Minibinder variants against a Desulfovibrionaceae response regulator receiver

A phenylalanine, the first of an adjacent pair on a helix, marked the binding site on this response regulator receiver from Desulfovibrionaceae. A helical minibinder of 72 residues was modelled against it. All structures and binding effects described here were predictions, and experiments might show something different.

Target sequence: MAGKRFLIVDDDQRFAELVALTLSRYADCVVSLGGGDAVLQFQHHLRKNEPFDAVIMDIEMPGMTGHEVVARMRETEKSNGINPLHAFKLIMLTAHKDVKNISSSFFRGGADAFIPKEQTSEKLVSELKKINLI

Starting binder: MSREERKERREERDFPIILDLLKVMVQARKEGLTDREIIEKALRVYLERGGGKDELVLEFFRELEEIAREAE

Folding the sequences together gives this model.
């Protein structure tokens, strides 16, 4: 379990910190409160040879779109020679009425899992285990 | 119960179905299926499980089809 690194992206600071605490026994978690900051943190850690194994992102954030955030992160990995098979896993935290965003996150974002935001405390760990992240 | 409350209850009922279908779709993508094959498989699974009348799920499929069409 040691050596995993996750980036938590959510504009709700208290929620993001709760997610990080929930995952703290499984991974070194970094919190970002916005899309622009998330891209900068992702790039910074990659430059330090400390890449993220997963990005856990709120499907709805103000500002830079989730698609743009993911696209920049994927391009950063490509520019740094990261094998696509070892690319970060994308976990979307979603609400039940976001079907357009869910559909887009699947096809355009390449999301690997979707977790109901209101059920994060109940389901986050079990879902990440199912996809072998933790 | 208001119209808004009834809509929220339907969405709460339908959303777990969408989540289960997303798991099918993620696995299909890992198996190398194309976007259209993924949508077709998800629809087949939905119908085999007795679906067909779940309004949020039907909206989900309409969005998937639109995204796949735009990619062509």
């Amino acid at each position: 379990m040691a050596g995993k690194r996750f980036l938590i992206v959510d504009d709700d600071q208290r929620f993001a910190e709760l997610v990080a605490l929930t995952l703290s026994r499984y991974a070194d978690c970094v919190v970002s409160l916005g899309g622009g900051d998330a891209v900068l943190q992702f790039q910074h850690h990659l430059r330090k040879n400390e890449p993220f194994d997963a990005v856990i992102m709120d499907i709805e954030m103000p500002g830079m779109t989730g698609h743009e955030v993911v696209a920049r992160m994927r391009e950063t990995e490509k520019s740094n020679g990261i094998n696509p098979l070892h690319a970060f896993k994308l976990i979307m935290l979603t609400a039940h009425k976001d079907v357009k965003n869910i559909s887009s996150s699947f096809f355009r974002g390449g999301a690997d899992a979707f977790i109901p935001k209101e059920q994060t405390s109940e389901k986050l760990v079990s879902e990440l285990k199912k996809i072998n992240l933790i | 119960m208001s119209r808004e409350e009834r809509k929220e209850r339907r969405e709460e009922r339908d959303f777990p179905i969408i989540l289960d279908l997303l798991k099918v779709m993620v696995q299909a993508r890992k198996e190398g299926l194309t976007d259209r094959e993924i949508i077709e498989k998800a629809l087949r699974v939905y119908l085999e499980r007795g679906g067909g009348k779940d309004e949020l799920v039907l909206e989900f499929f309409r969005e998937l089809e639109e995204i796949a069409r735009e990619a062509e």

Binder helix 1 ran from target His96 past Ile102 and Phe114 to Phe106. Helix 2 met target Phe106 and Phe107, and helix 3 followed the target helix from Val99 to Arg108. Each variant was made from the current lead, initially the starting binder. Below, residues numbered up to 72 are the binder's, and higher numbers are the target's.

1. Arg29 to Gln in helix 1 was combined with Phe60 to Thr in helix 3, and predicted affinity fell sharply. Arg29 had hydrogen-bonded to the target backbone at Phe106 and Ala111, while Phe60 had rested against Val99 and Ser103. The variant could not be placed reliably on the target. Either shorter side chain might have been responsible.

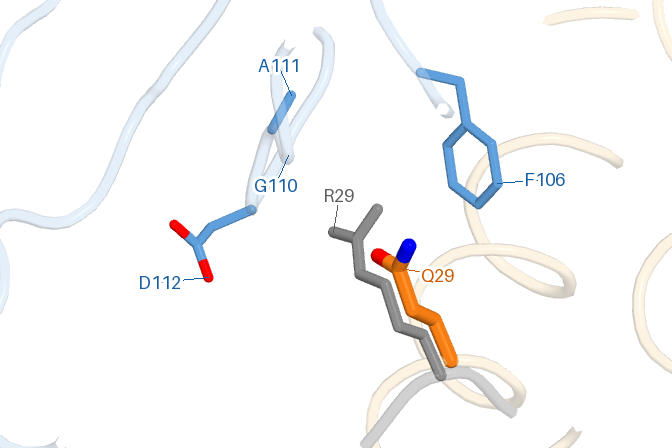
Arg29 to Gln, with the old side chain gray, the new one orange, and target Phe106, Gly110, Ala111 and Asp112 blue. Dashes in these pictures mark polar contacts in a single prediction; the text goes by what most predictions agree on, which may be fewer bonds.

2. With Ile38 to Phe in helix 2, the binder was predicted to bind more weakly. Isoleucine had touched target Phe106, and the ring reached Phe107 as well. Binder Ala68 also met Phe107, but Leu56 left Val99. The extra bulk may have shifted helix 3.

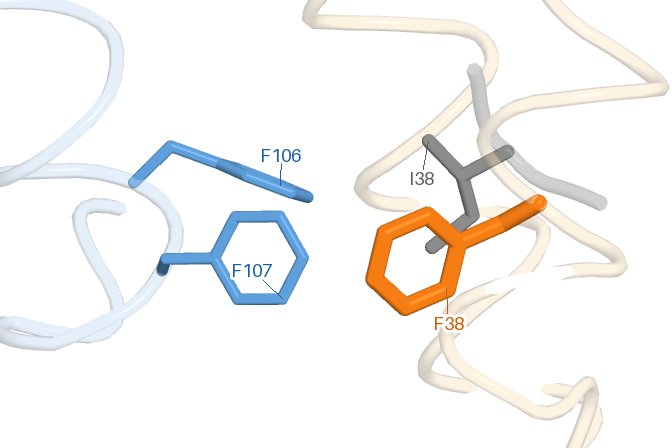
Ile38 to Phe beside target Phe106 and Phe107.

3. Phe15 to His in helix 1 lowered predicted affinity. Phenylalanine had lain against target Ala95, His96, Ile102 and Pro116. Histidine hydrogen-bonded to Thr94 and the Ala95 backbone, but lost Ile102 and Pro116. The new polar bonds apparently did not repay the lost nonpolar packing.

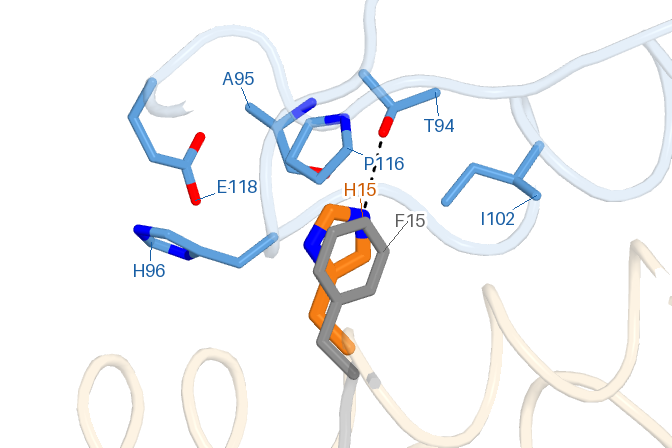
Phe15 to His among target Thr94, Ala95, His96, Ile102 and Pro116.

4. Predicted affinity fell with Phe15 to Leu. Of the ring's contacts, only a glancing one with target Ile102 remained. Hydrophobic character alone seemed insufficient here, perhaps because leucine lacks the ring's reach and flat face.

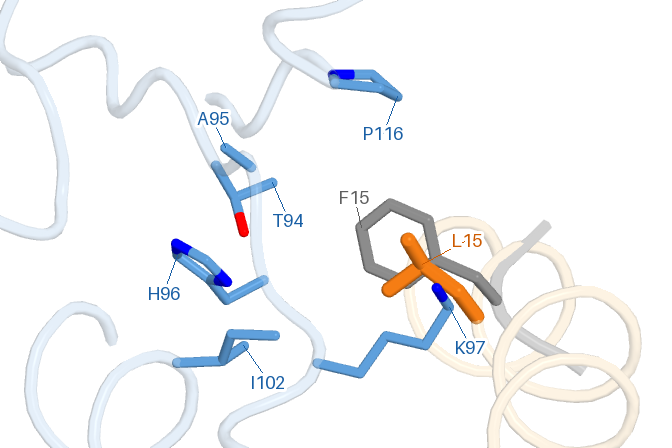
Phe15 to Leu near target Ala95, His96, Ile102 and Pro116.

5. The Phe15 to Pro variant was predicted to bind far more weakly. Proline made no lasting contact in the ring's former site, although binder Leu56 gained target Lys97. Having no backbone amide hydrogen, proline may also have disturbed helix 1.

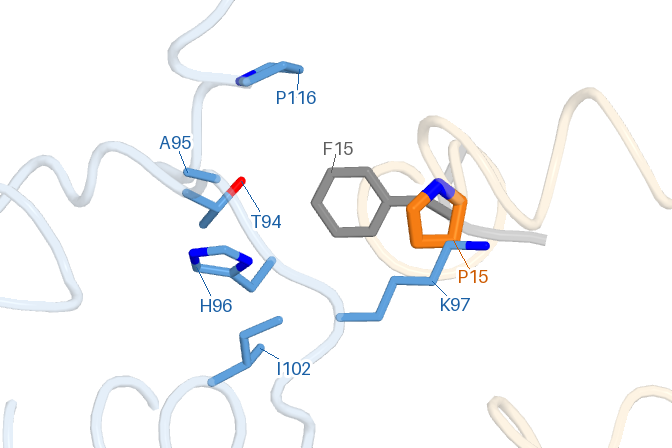
Phe15 to Pro with target Ala95, His96, Lys97, Ile102 and Pro116.

6. Leu22 to Tyr and Arg29 to Tyr, both in helix 1, brought a large fall in predicted affinity. Tyr22 kept leucine's contacts with target Ile102 and Phe106 and bonded to the Ala111 backbone, but lost Phe114. Tyr29 only grazed Phe106, without arginine's backbone bonds. Binder Ile18 and Phe60 gained Ile102. The lost arginine bonds were a plausible cause, though the mutations were not separated.

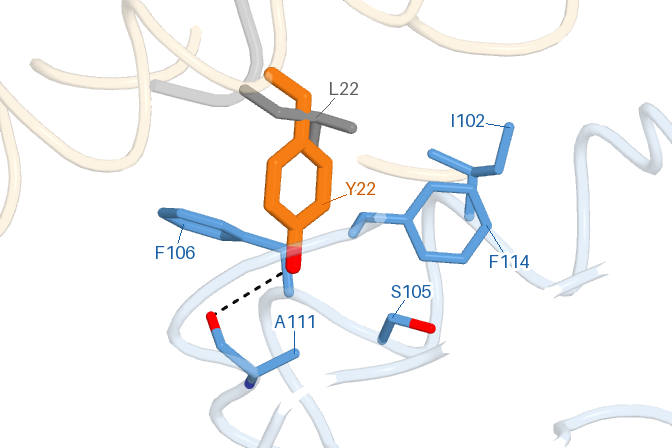
Leu22 to Tyr among target Ile102, Phe106, Ala111 and Phe114.

7. Glu12 to Arg in helix 1 raised predicted affinity, and the variant became the current lead. Both side chains only brushed target His96. Binder Glu8 gained a hydrogen bond to His96, while Glu59 lost Val99 and Phe60 lost Ser103. The benefit may have been indirect, since an arginine one turn from Glu8 could help orient that carboxylate.

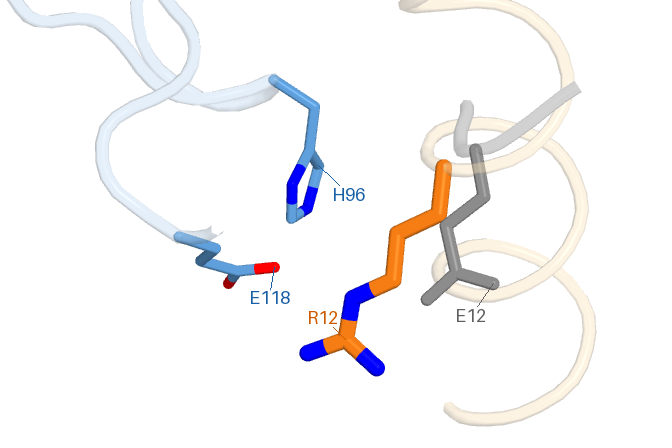
Glu12 to Arg near target His96 and Glu118.

8. Glu8 to Arg in helix 1 was paired with Phe60 to Arg in helix 3, giving much weaker predicted binding. Glu8 had hydrogen-bonded to target His96 and Phe60 had covered Val99, but no dependable arrangement emerged for the variant. Losing a hydrogen-bond acceptor or placing a charge against valine could each have hurt.

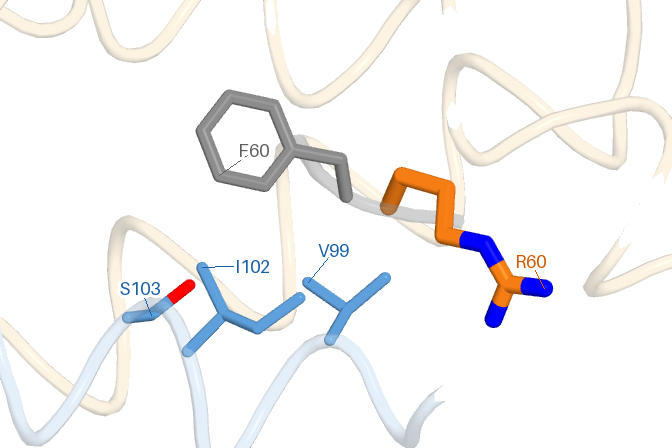
Phe60 to Arg beside target Val99, Ile102 and Ser103.

9. Carrying Ile39 to Val in helix 2 and Ala71 to Leu in helix 3, this variant was predicted to bind more tightly. Valine kept isoleucine's contact with target Phe107, and Leu71 reached the same ring, where alanine had made no stable contact. Fuller burial of Phe107 was a likely explanation, though neither mutation was tested alone. Both joined Arg12 in the current lead.

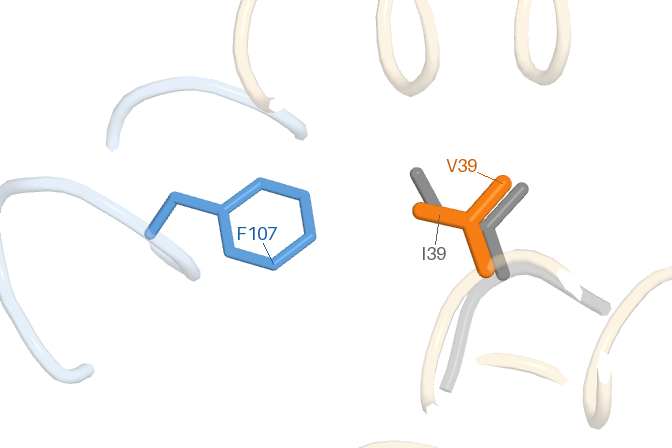
Ile39 to Val beside target Phe107.

10. Predicted affinity fell steeply with Phe15 to Tyr in helix 1 plus Glu70 to Tyr in helix 3. Tyr15 added hydrogen bonds to target Thr94 and Ala95 and touched Pro116, but lost Ile102. Tyr70 merely skimmed Arg108, with which glutamate had formed a salt bridge, and binder Leu56 left His96. The added hydroxyl at position 15, the missing charge pair, or both could have been at fault.

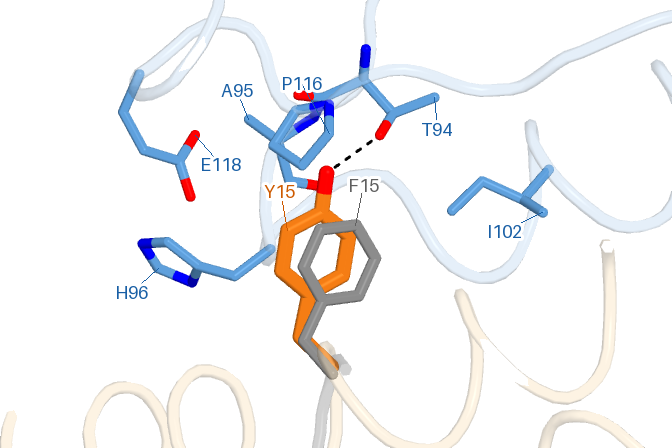
Phe15 to Tyr among target Thr94, Ala95, His96, Ile102 and Pro116.

11. Ile18 to Leu in helix 1 weakened predicted binding. Isoleucine had lightly touched target Val99, and leucine lightly touched both Val99 and Ile102, while binder Glu8 gained packing against His96. These contacts did not explain the fall.

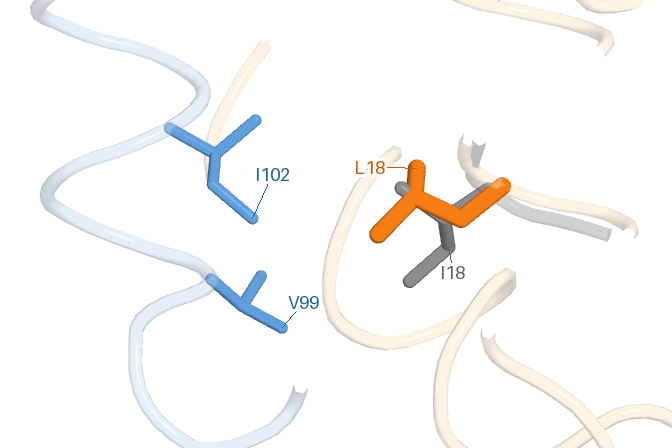
Ile18 to Leu near target Val99 and Ile102.

12. With Arg29 to Phe in helix 1, the binder was predicted to bind much more weakly. The hydrogen bonds to the target backbone at Phe106 and Ala111 disappeared, as did packing against Gly110, leaving faint contact with Phe106. Binder Leu56 also lost His96. This single mutation suggested that the site needed arginine's long reach and hydrogen-bond donors, consistent with variants 1 and 6.

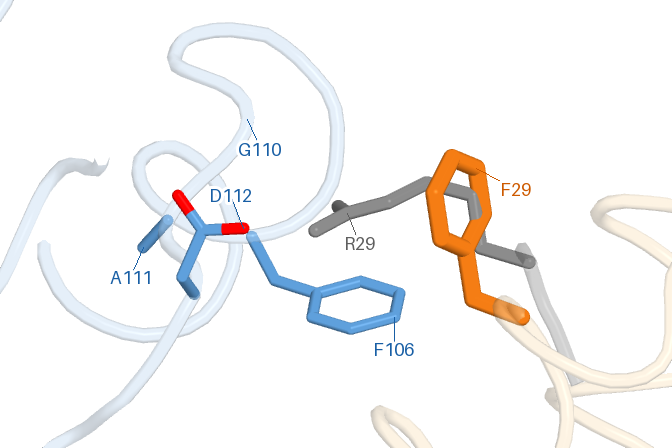
Arg29 to Phe with target Phe106, Gly110, Ala111 and Asp112.

13. Glu63 to Asn in helix 3 left predicted affinity essentially unchanged and was not carried forward. Both side chains lay against target Lys100, while binder Glu8 gained packing with His96 and Ala68 with Phe107. A negative charge here appeared dispensable despite the nearby lysine.

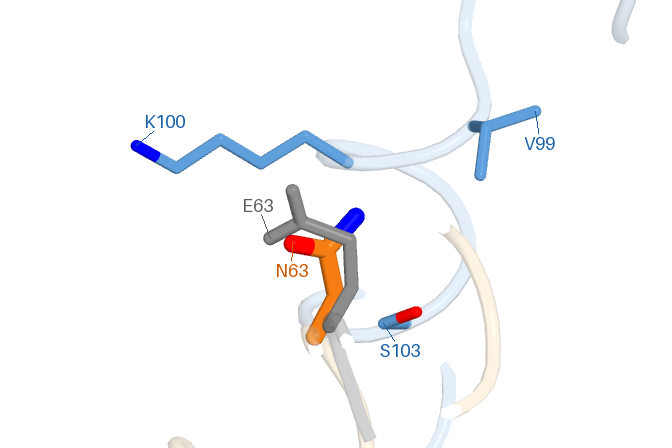
Glu63 to Asn beside target Val99, Lys100 and Ser103.

14. After Glu11 to Leu in helix 1, predicted affinity fell. Leucine leaned on target His96 as glutamate had, but binder Leu56 lost its contact with that residue. The histidine may have preferred a polar neighbor, though the contacts offered little evidence.

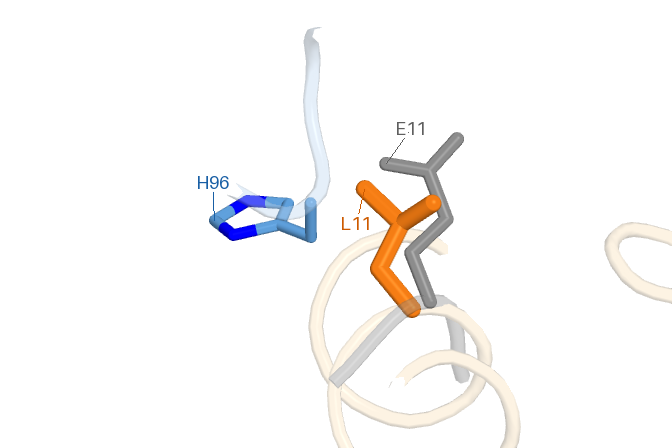
Glu11 to Leu beside target His96.

15. Phe15 to Leu, now made in the current lead from variant 9, was again predicted to bind more weakly. Leucine retained target His96 but gave up Thr94, Ala95 and Ile102. Binder Ala68 gained Phe107 and Leu56 lost His96. The same result in both backgrounds supported a need for the phenyl ring.

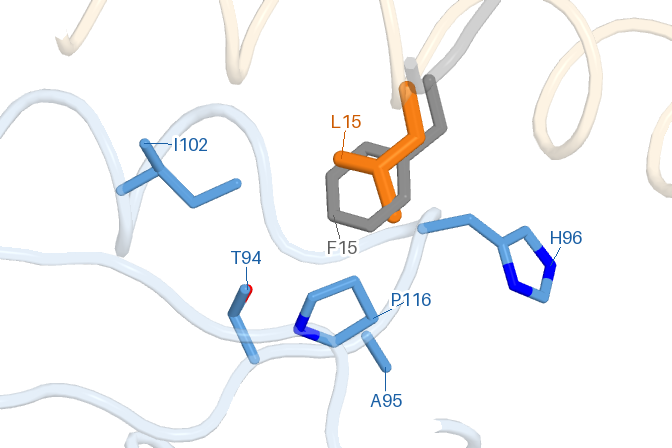
Phe15 to Leu among target Thr94, Ala95, His96, Ile102 and Pro116.

16. Met25 to Thr in helix 1 greatly lowered predicted affinity. Threonine still touched target Phe106, but binder Phe15 lost Thr94, Leu19 lost Phe114, and Lys23 lost its salt bridge to Glu127. Meanwhile Ile67 gained Arg108 and Ala68 gained Phe107. The short, branched side chain, which favors helices less than methionine does, may have changed how helix 1 sat.

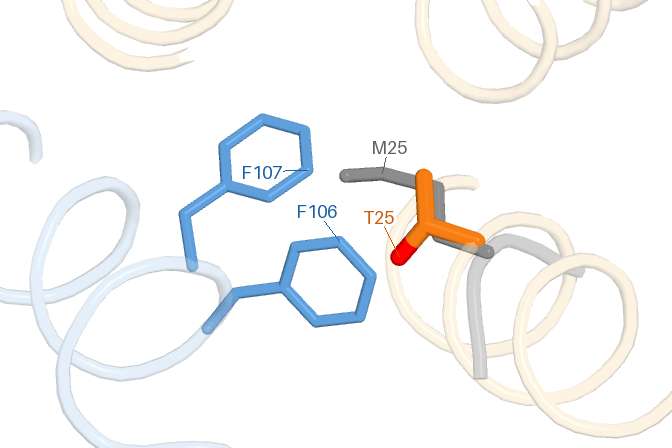
Met25 to Thr near target Phe106 and Phe107.

17. With Leu64 to Asn in helix 3, predicted affinity rose, making this variant the current lead. Leucine had rested against target Ser103 and Phe107, whereas asparagine hydrogen-bonded to Ser103 and still touched Phe107. Binder Met25 also gained Phe107, and Leu71 gained Arg108. The amide probably suited the serine hydroxyl better than a hydrocarbon did.

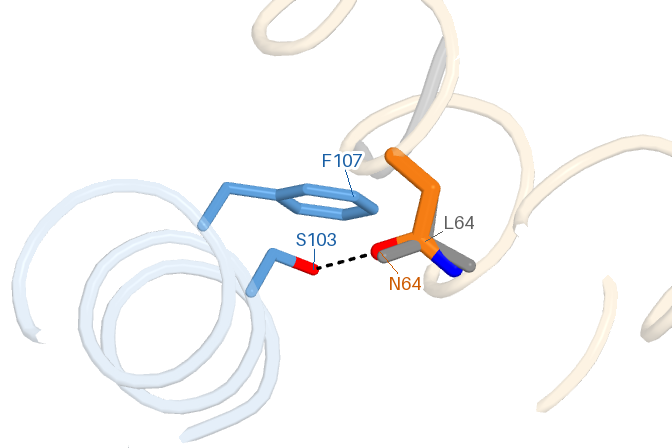
Leu64 to Asn beside target Ser103 and Phe107.

Variant 17 was the best overall, carrying Glu12 to Arg, Ile39 to Val, Leu64 to Asn and Ala71 to Leu. It was predicted to bind far more tightly than the starting binder, with a confidently modelled interface.

Final binder: MSREERKERRERRDFPIILDLLKVMVQARKEGLTDREIVEKALRVYLERGGGKDELVLEFFRENEEIARELE

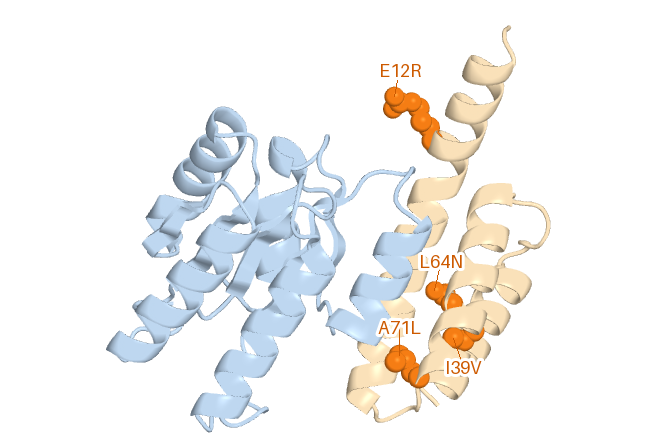
The final complex, with the target pale blue, the binder pale orange, and side chains that differ from the start as orange spheres.

The predictions favored a largely nonpolar enclosure for the target's paired phenylalanines: binder Leu22, Met25, Val26 and Ile38 around Phe106, and Val39, Ile67 and Leu71 around Phe107. On helix 1, they favored phenylalanine at 15 to span target His96 and Ile102, and arginine at 29 to bond to the backbone around Gly110. The preferred design also paired binder Glu8 with His96, Lys23 with Glu127, Asn64 with Ser103 and Glu70 with Arg108, though only Asn64 among these was tested alone. Glu11, Arg12 and Ile18 outperformed their alternatives, while position 63 accepted glutamate or asparagine.

The predictions argued against replacing Phe15 or Arg29, shortening Met25 to threonine, or enlarging Ile38 to phenylalanine. A new hydrogen bond accompanied tighter predicted binding at position 64, where the neighboring nonpolar contact survived, but not at position 15, where contact with target Ile102 was lost.